The binder covers a mixed surface on an ATP-grasp domain-containing protein: two loop phenylalanines, flanked by basic helical residues and a cluster of aspartates.

Target sequence: MAQSDFVRYSGGMTQDQDIPNNVKRAVEKVLRDRLGPAGFSGADIRADRDVDGDPILLVDVNYNFVDRPISSKITFGLPTEVRKALISLGESRFPQIRHHFNEQQKIAS

Starting minibinder, 90 residues: NEEEEEEEEEELEKELDDLDEELKERIEEIEEIAEKDPELAKLLFKFLIEIAEKEFNKLGKKFPGNIILVKQYKKAVVEELKMKMKQVNN

This is the structural model for those sequences.
């Protein structure tokens, strides 16, 4: 198994080096499994801090247009499911999820 | 020490799962009301946000070693409830 573990010291750390690829894949898998019916089109995942300065994984979720509101059954509790996957990989940062539905849907009414 | 920390974290996770399930049920009930009475549904979402904040505050006091996690969950839940409230008229 290839490790890219020590390249990061050559120029300082970058945001990409702070999030392992297996963590990104796991988050994307949970999102696709749960949000596929809602039109999930992709996510941007970054290391960041919340307003209190605590470390988080900032997860910006994008959607294809859908013509109905997205059900609570699909979206509610999503941080809990993502966090369970992250813990299994040794990732302790909380996944702060932002949904970008309204920006992708033009205001039709 | 380590056994106590694992037990406390396990208990917190169970409490969070229970709260998620309760909130999901309340959200679904409010969404049904919203189809007939959007103004009432918005008011109920405001009450639900207050209730959720109180429940998370209780969890933070019960599990002070996990206060950061509880605060992060509280923010996530409140944000989702506000999003649902905005969707009431759509």
């Amino acid at each position: 198994m290839a490790q890219s573990d020590f390249v990061r010291y050559s120029g300082g750390m970058t945001q990409d080096q702070d999030i392992p690829n297996n963590v990104k894949r796991a988050v994307e898998k949970v999102l696709r499994d749960r949000l596929g019916p809602a039109g999930f089109s992709g996510a941007d995942i970054r290391a960041d801090r919340d307003v209190d300065g605590d470390p988080i994984l900032l997860v910006d979720v994008n959607y294809n247009f859908v013509d109905r509101p997205i059900s609570s059954k699909i979206t509610f509790g999503l941080p809990t499911e993502v966090r369970k996957a992250l813990i299994s990989l040794g990732e302790s940062r909380f996944p702060q999820i932002r949904h970008h539905f309204n920006e992708q849907q033009k205001i039709a009414s | 020490n380590e056994e106590e920390e694992e037990e406390e974290e396990e208990e917190l996770e169970k409490e969070l799962d229970d709260l998620d399930e309760e909130l999901k049920e309340r959200i679904e009930e409010i969404e049904e009301i919203a189809e007939k009475d959007p103004e009432l549904a918005k008011l109920l979402f405001k009450f639900l946000i207050e209730i959720a904040e109180k429940e998370f505050n209780k969890l933070g006091k019960k599990f002070p070693g996990n206060i950061i996690l509880v605060k992060q969950y509280k923010k996530a839940v409140v944000e989702e409830l506000k999003m649902k409230m905005k969707q009431v008229n759509n």

The binder's first and third helices both meet target Phe76, and the third also reaches Phe94 and the aspartates. All structures and effects on binding are computed predictions, not measurements. Each variant is made from, and compared with, the parent sequence, the best design up to that point.

## Position 80

The Glu80 to Thr variant is predicted to bind less strongly than the parent sequence. The glutamate hydrogen-bonds to target Thr75 and the Phe76 backbone. Threonine is probably too short to do so, though the variant cannot be placed reliably.

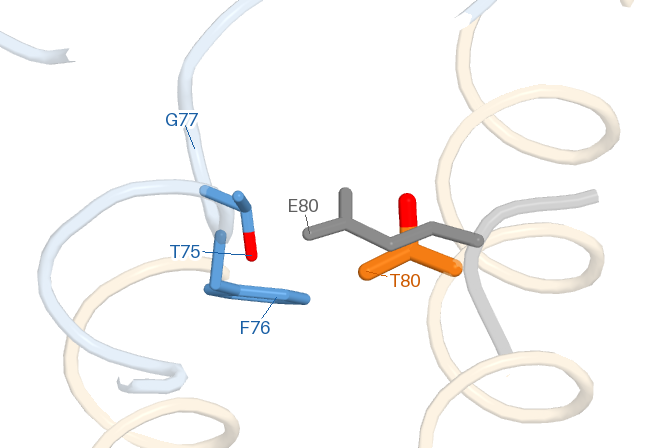
Binder Glu80 (gray) to Thr (orange), beside target Thr75, Phe76 and Gly77 (blue). Dashes in these pictures mark polar contacts in a single prediction; the discussion ignores those that don't recur across predictions.

## Positions 77 and 87

Val77 to Pro with Gln87 to Val seems to hurt predicted binding badly. Val77 rests against target Phe76, while Gln87 only grazes Ile70 and Phe101. No dependable complex emerges; proline may disrupt the third helix, but its effect is not isolated.

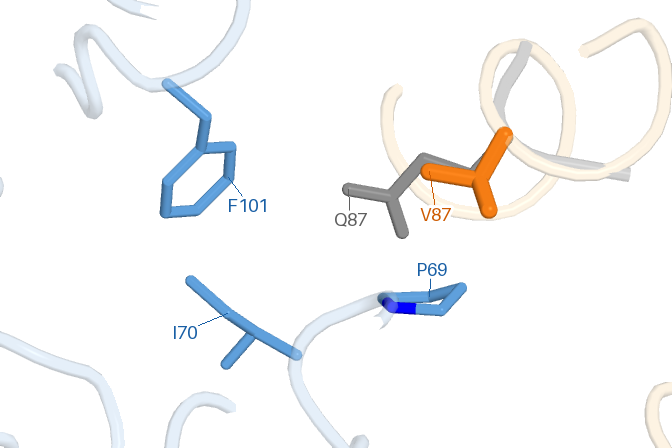
Gln87 to Val, overlaid on the parent pose, near target Ile70 and Phe101.

## Positions 23, 27 and 75

With Leu23 to Lys, Ile27 to Met and Lys75 to Leu, the modelled complex weakens greatly. Leu23 and Ile27 contact target Phe76, and Lys75 pairs with Asp50 and Asp52. The new geometry is uncertain, but adding charge beside the ring and removing it beside the acids both look costly.

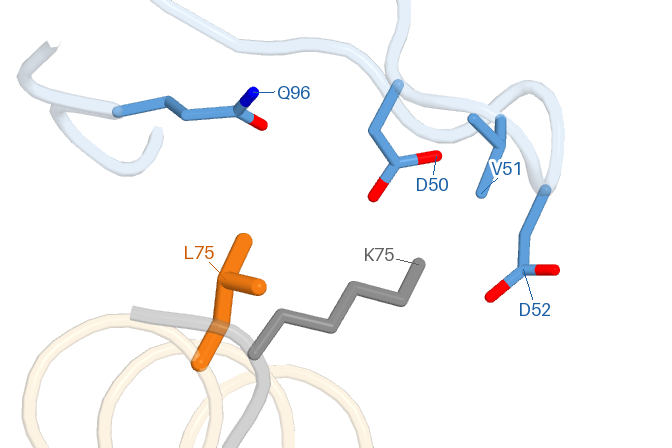
Lys75 to Leu, overlaid on the parent pose, near target Asp50 and Asp52.

## Position 73

The binder with Tyr73 to Leu is predicted to underperform the parent sequence. Tyrosine spans target Thr80, Arg83 and Phe94, whereas leucine reaches only Phe94, suggesting that the ring's breadth matters. Binder Lys84 also loses its hydrogen bond to target Thr75.

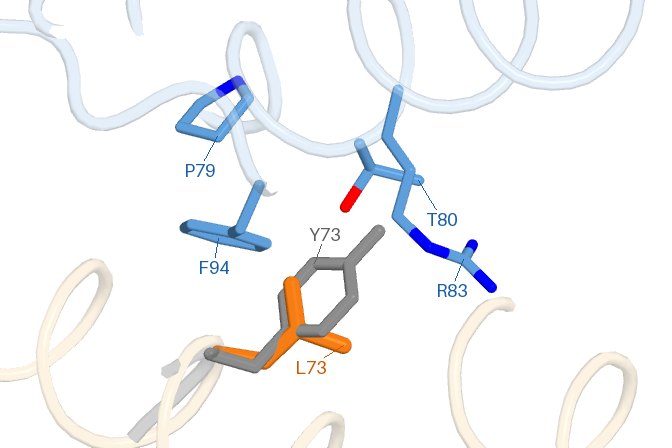
Tyr73 to Leu, beside target Thr80, Arg83 and Phe94.

## Positions 69 and 73

For Leu69 to Met with Tyr73 to Asn, the prediction is sharply reduced binding. Both original side chains lie against target Arg83. The variant has no well-defined placement, but a small, polar asparagine is unlikely to replace the tyrosine's packing.

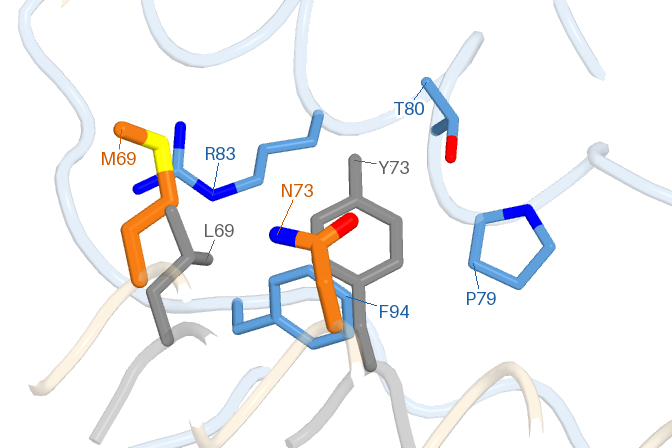
Leu69 to Met and Tyr73 to Asn, beside target Arg83 and Phe94.

## Position 83

The Met83 to Phe variant is expected to bind about as strongly as the parent sequence. Methionine touches target His99 and Phe101; phenylalanine keeps only Phe101, and binder Glu80 loses its hydrogen bond to the target backbone. The ring offers no apparent advantage, and methionine stays.

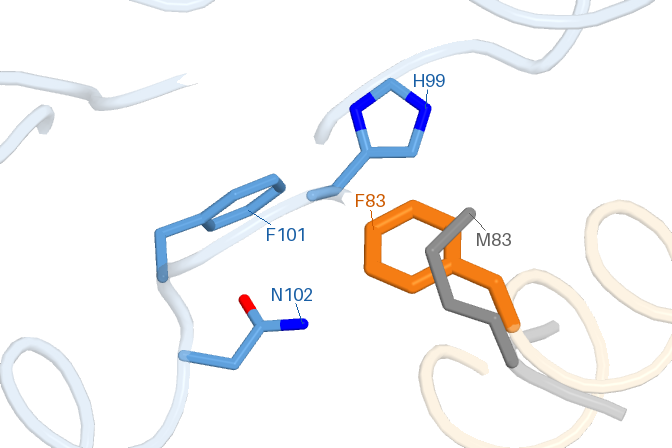
Met83 to Phe, beside target His99 and Phe101.

## Positions 20 and 27

Asp20 to Ser with Ile27 to Ser appears to hurt computed binding. Both original residues contact target Phe76, and Asp20 hydrogen-bonds to Thr80. Two serines would presumably cover the ring less well, although their contacts cannot be assigned.

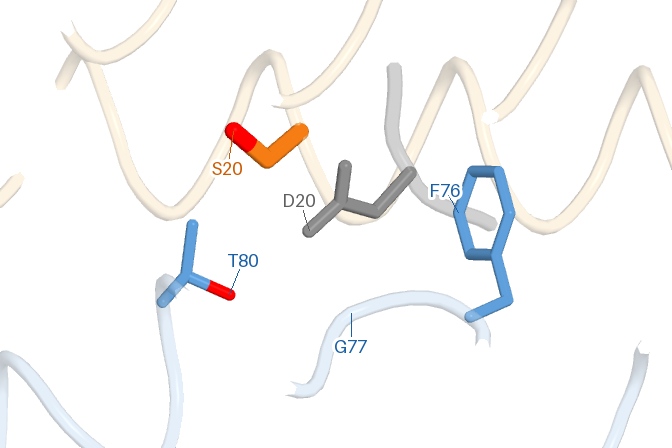
Asp20 to Ser, beside target Phe76, Gly77 and Thr80.

## Position 28

Owing to Glu28 to Met, the modelled complex strengthens. Both side chains lie against target Lys73, so the contacts alone do not explain the gain; methionine may better suit the lysine's hydrocarbon stem. This variant becomes the parent sequence.

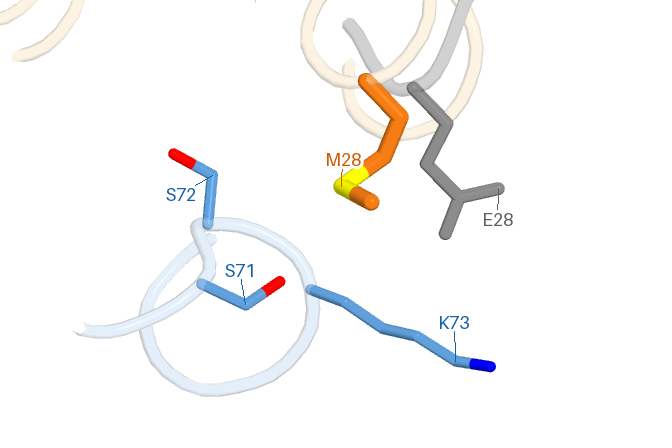
Glu28 to Met, beside target Ser72 and Lys73.

## Positions 31 and 73

The binder with Glu31 to Lys and Tyr73 to Arg is predicted to fall far short of the parent sequence. Glu31 hydrogen-bonds to target Ser72, and Tyr73 leans on Arg83. The binding mode becomes uncertain, perhaps because both new positive charges approach basic parts of the target.

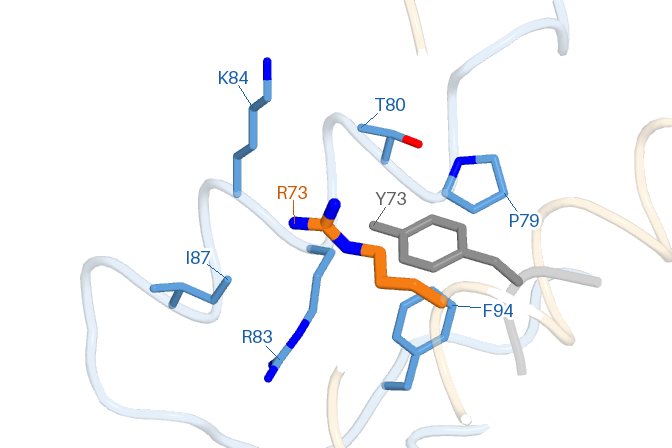
Tyr73 to Arg, beside target Arg83, Lys84 and Phe94.

## Positions 13, 66 and 71

For Glu13 to Asn, Asn66 to Phe and Lys71 to Arg, the prediction is enhanced binding. Position 13 trades its salt bridge with target Arg83 for a hydrogen bond, and binder Tyr73 gains a hydrogen bond to the same arginine. Positions 66 and 71 make no persistent target contact in parent or variant. The rearrangement around Arg83 is a plausible cause, but no substitution is isolated, and all three carry forward.

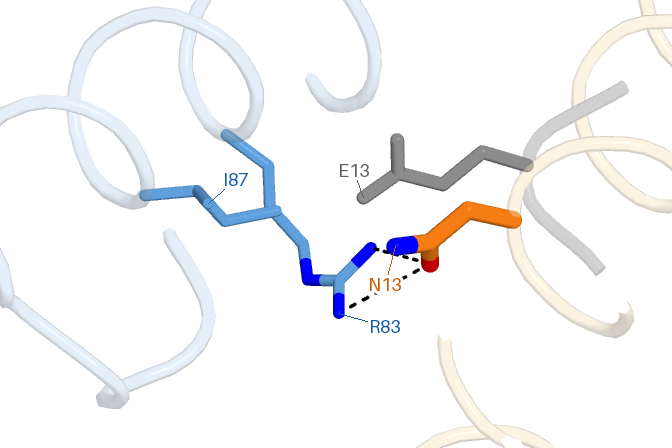
Glu13 to Asn, beside target Arg83 and Ile87.

## Position 68

The Ile68 to Thr variant is predicted to bind about as well as the parent sequence. Either branched side chain sits against target Asp54, apparently with little preference for polarity. Isoleucine stays.

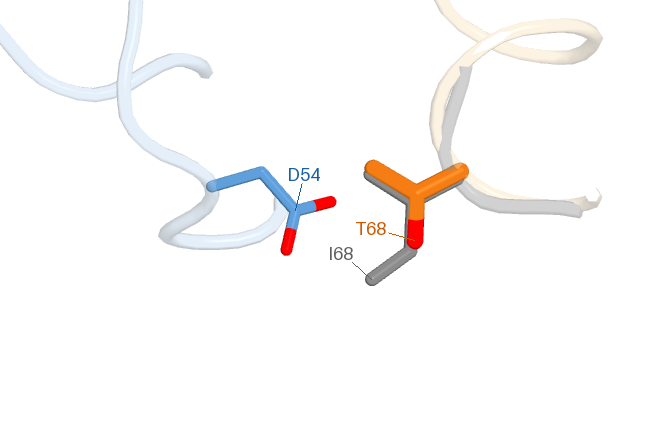
Ile68 to Thr, beside target Asp54.

## Positions 5, 31 and 86

Together, Glu5 to Leu, Glu31 to Met and Lys86 to Ser seem to damage predicted binding severely. Positions 5 and 86 have no lasting target contact either way. Position 31 loses its hydrogen bond to target Ser72 and merely brushes Ser109. Binder Asp20 and Leu23 leave target Phe76, while binder Lys84 shifts its hydrogen bond to the Ser72 backbone. Glu31 may therefore help seat the first helix.

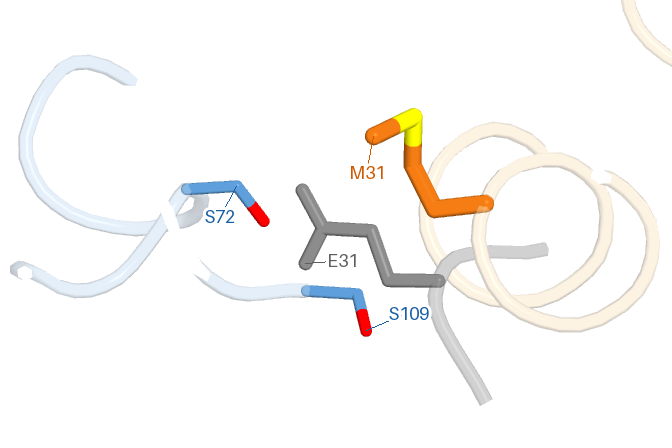
Glu31 to Met, with target Ser72 and Ser109.

## Positions 13 and 17

With Asn13 to Thr and Asp17 to Ser, the modelled complex strengthens greatly. Position 13 gives up its hydrogen bond to target Arg83 to pack against target Lys84, and position 17 replaces its salt bridge to that lysine with a hydrogen bond. Binder Glu6, Glu9 and Glu10 now settle against target Ile87.

The small side chains may let this end of the helix lie closer. That apparently outweighs losses elsewhere, including Leu69's packing and Tyr73's hydrogen bond with target Arg83. Both substitutions join the parent sequence.

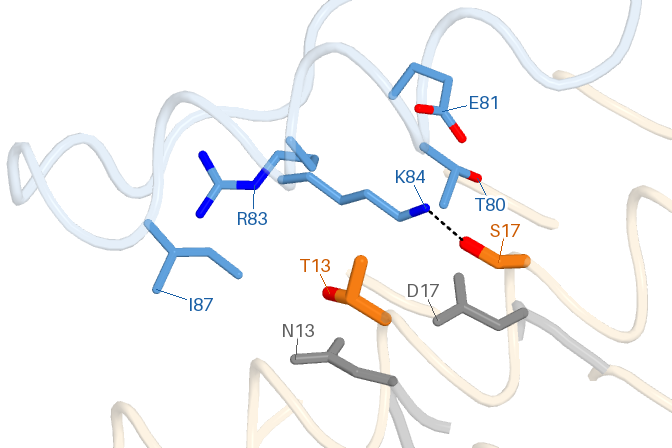
Asn13 to Thr and Asp17 to Ser, beside target Arg83, Lys84 and Ile87.

## Positions 27 and 80

The binder with Ile27 to Gly and Glu80 to Thr is expected to underperform the parent sequence. Position 80 still touches target Phe76, but Gly27 loses the ring and only skims Ser72. Binder Glu31 gains contact with Ser72 and Leu69 regains Arg83, while the packing on target Ile87 disappears, suggesting that the first helix shifts.

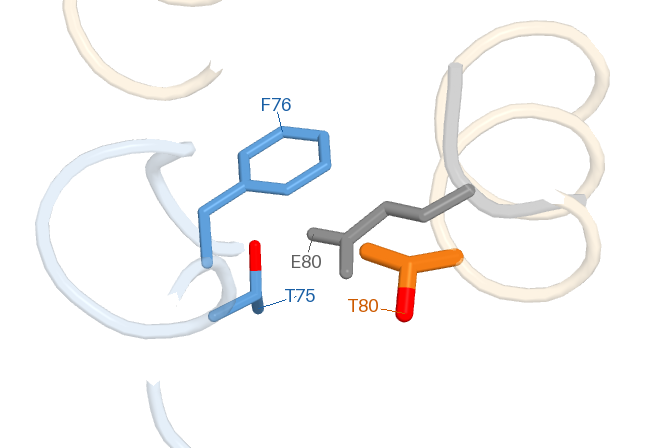
Glu80 to Thr, beside target Thr75 and Phe76.

## Positions 9, 27 and 68

For Glu9 to Leu, Ile27 to Gly and Ile68 to Thr, the prediction is much weaker binding. In the parent, Glu9 forms a salt bridge with target Arg83 and touches Ile87, Ile27 meets Phe76, and Ile68 meets Asp54. The variant cannot be positioned reliably. Since Thr68 alone is tolerated in an earlier parent, suspicion falls on the other two substitutions.

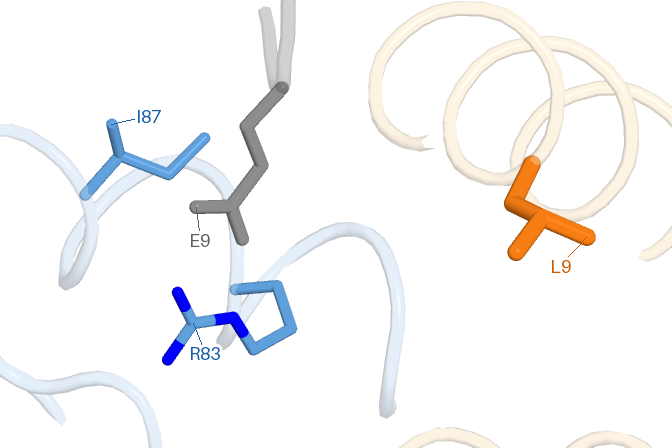
Glu9 to Leu, overlaid on the parent pose, near target Arg83 and Ile87.

## Position 27

The Ile27 to Gly variant is predicted to bind far less strongly than the parent sequence. No convincing complex emerges. Glycine removes the side chain that meets target Phe76 and may also loosen the helix. The contacts do not explain why it fares worse alone than with Thr80.

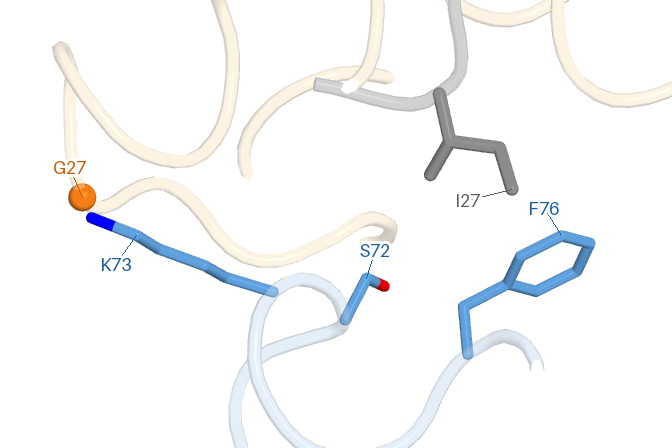
Ile27 to Gly, overlaid on the parent pose, near target Ser72, Lys73 and Phe76.

## What the target wants

The best design carries Glu13 to Thr, Asp17 to Ser, Glu28 to Met, Asn66 to Phe and Lys71 to Arg, and is predicted to bind far better than the start.

Final sequence: NEEEEEEEEEELTKELSDLDEELKERIMEIEEIAEKDPELAKLLFKFLIEIAEKEFNKLGKKFPGFIILVRQYKKAVVEELKMKMKQVNN

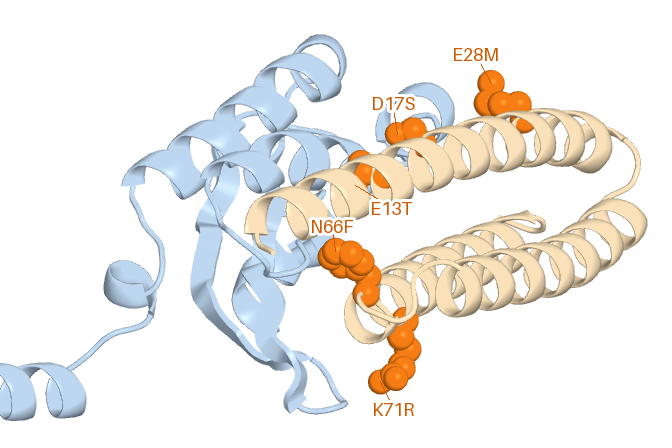
The final complex, with the target pale blue, the binder pale orange and the substituted side chains as orange spheres.

The predictions favor keeping both target phenylalanines covered: Phe76 by hydrophobic binder Leu23, Ile27 and Val77 together with the long Glu80, and Phe94 by Leu69, Ala76 and the broad ring of Tyr73. Along the first helix they favor methionine at 28 and the small hydroxyl pair at 13 and 17, which faces target Lys84 and accompanies added packing on Ile87.

Polar partners surround this core in the best model: binder Glu9 with target Arg83, Asp20 with Thr80, Glu31 with Ser72, and Lys75 with Asp50 and Asp52. Binder positions 68 and 83 tolerate the substitutions tried.

The predictions most clearly disfavor glycine at 27, losing the ring at 73 and shortening Glu80. On evidence from combined substitutions only, they also argue against proline in the third helix, positive charge at 23, 31 or 73, and hydrophobic replacements for Glu9, Glu31 or Lys75.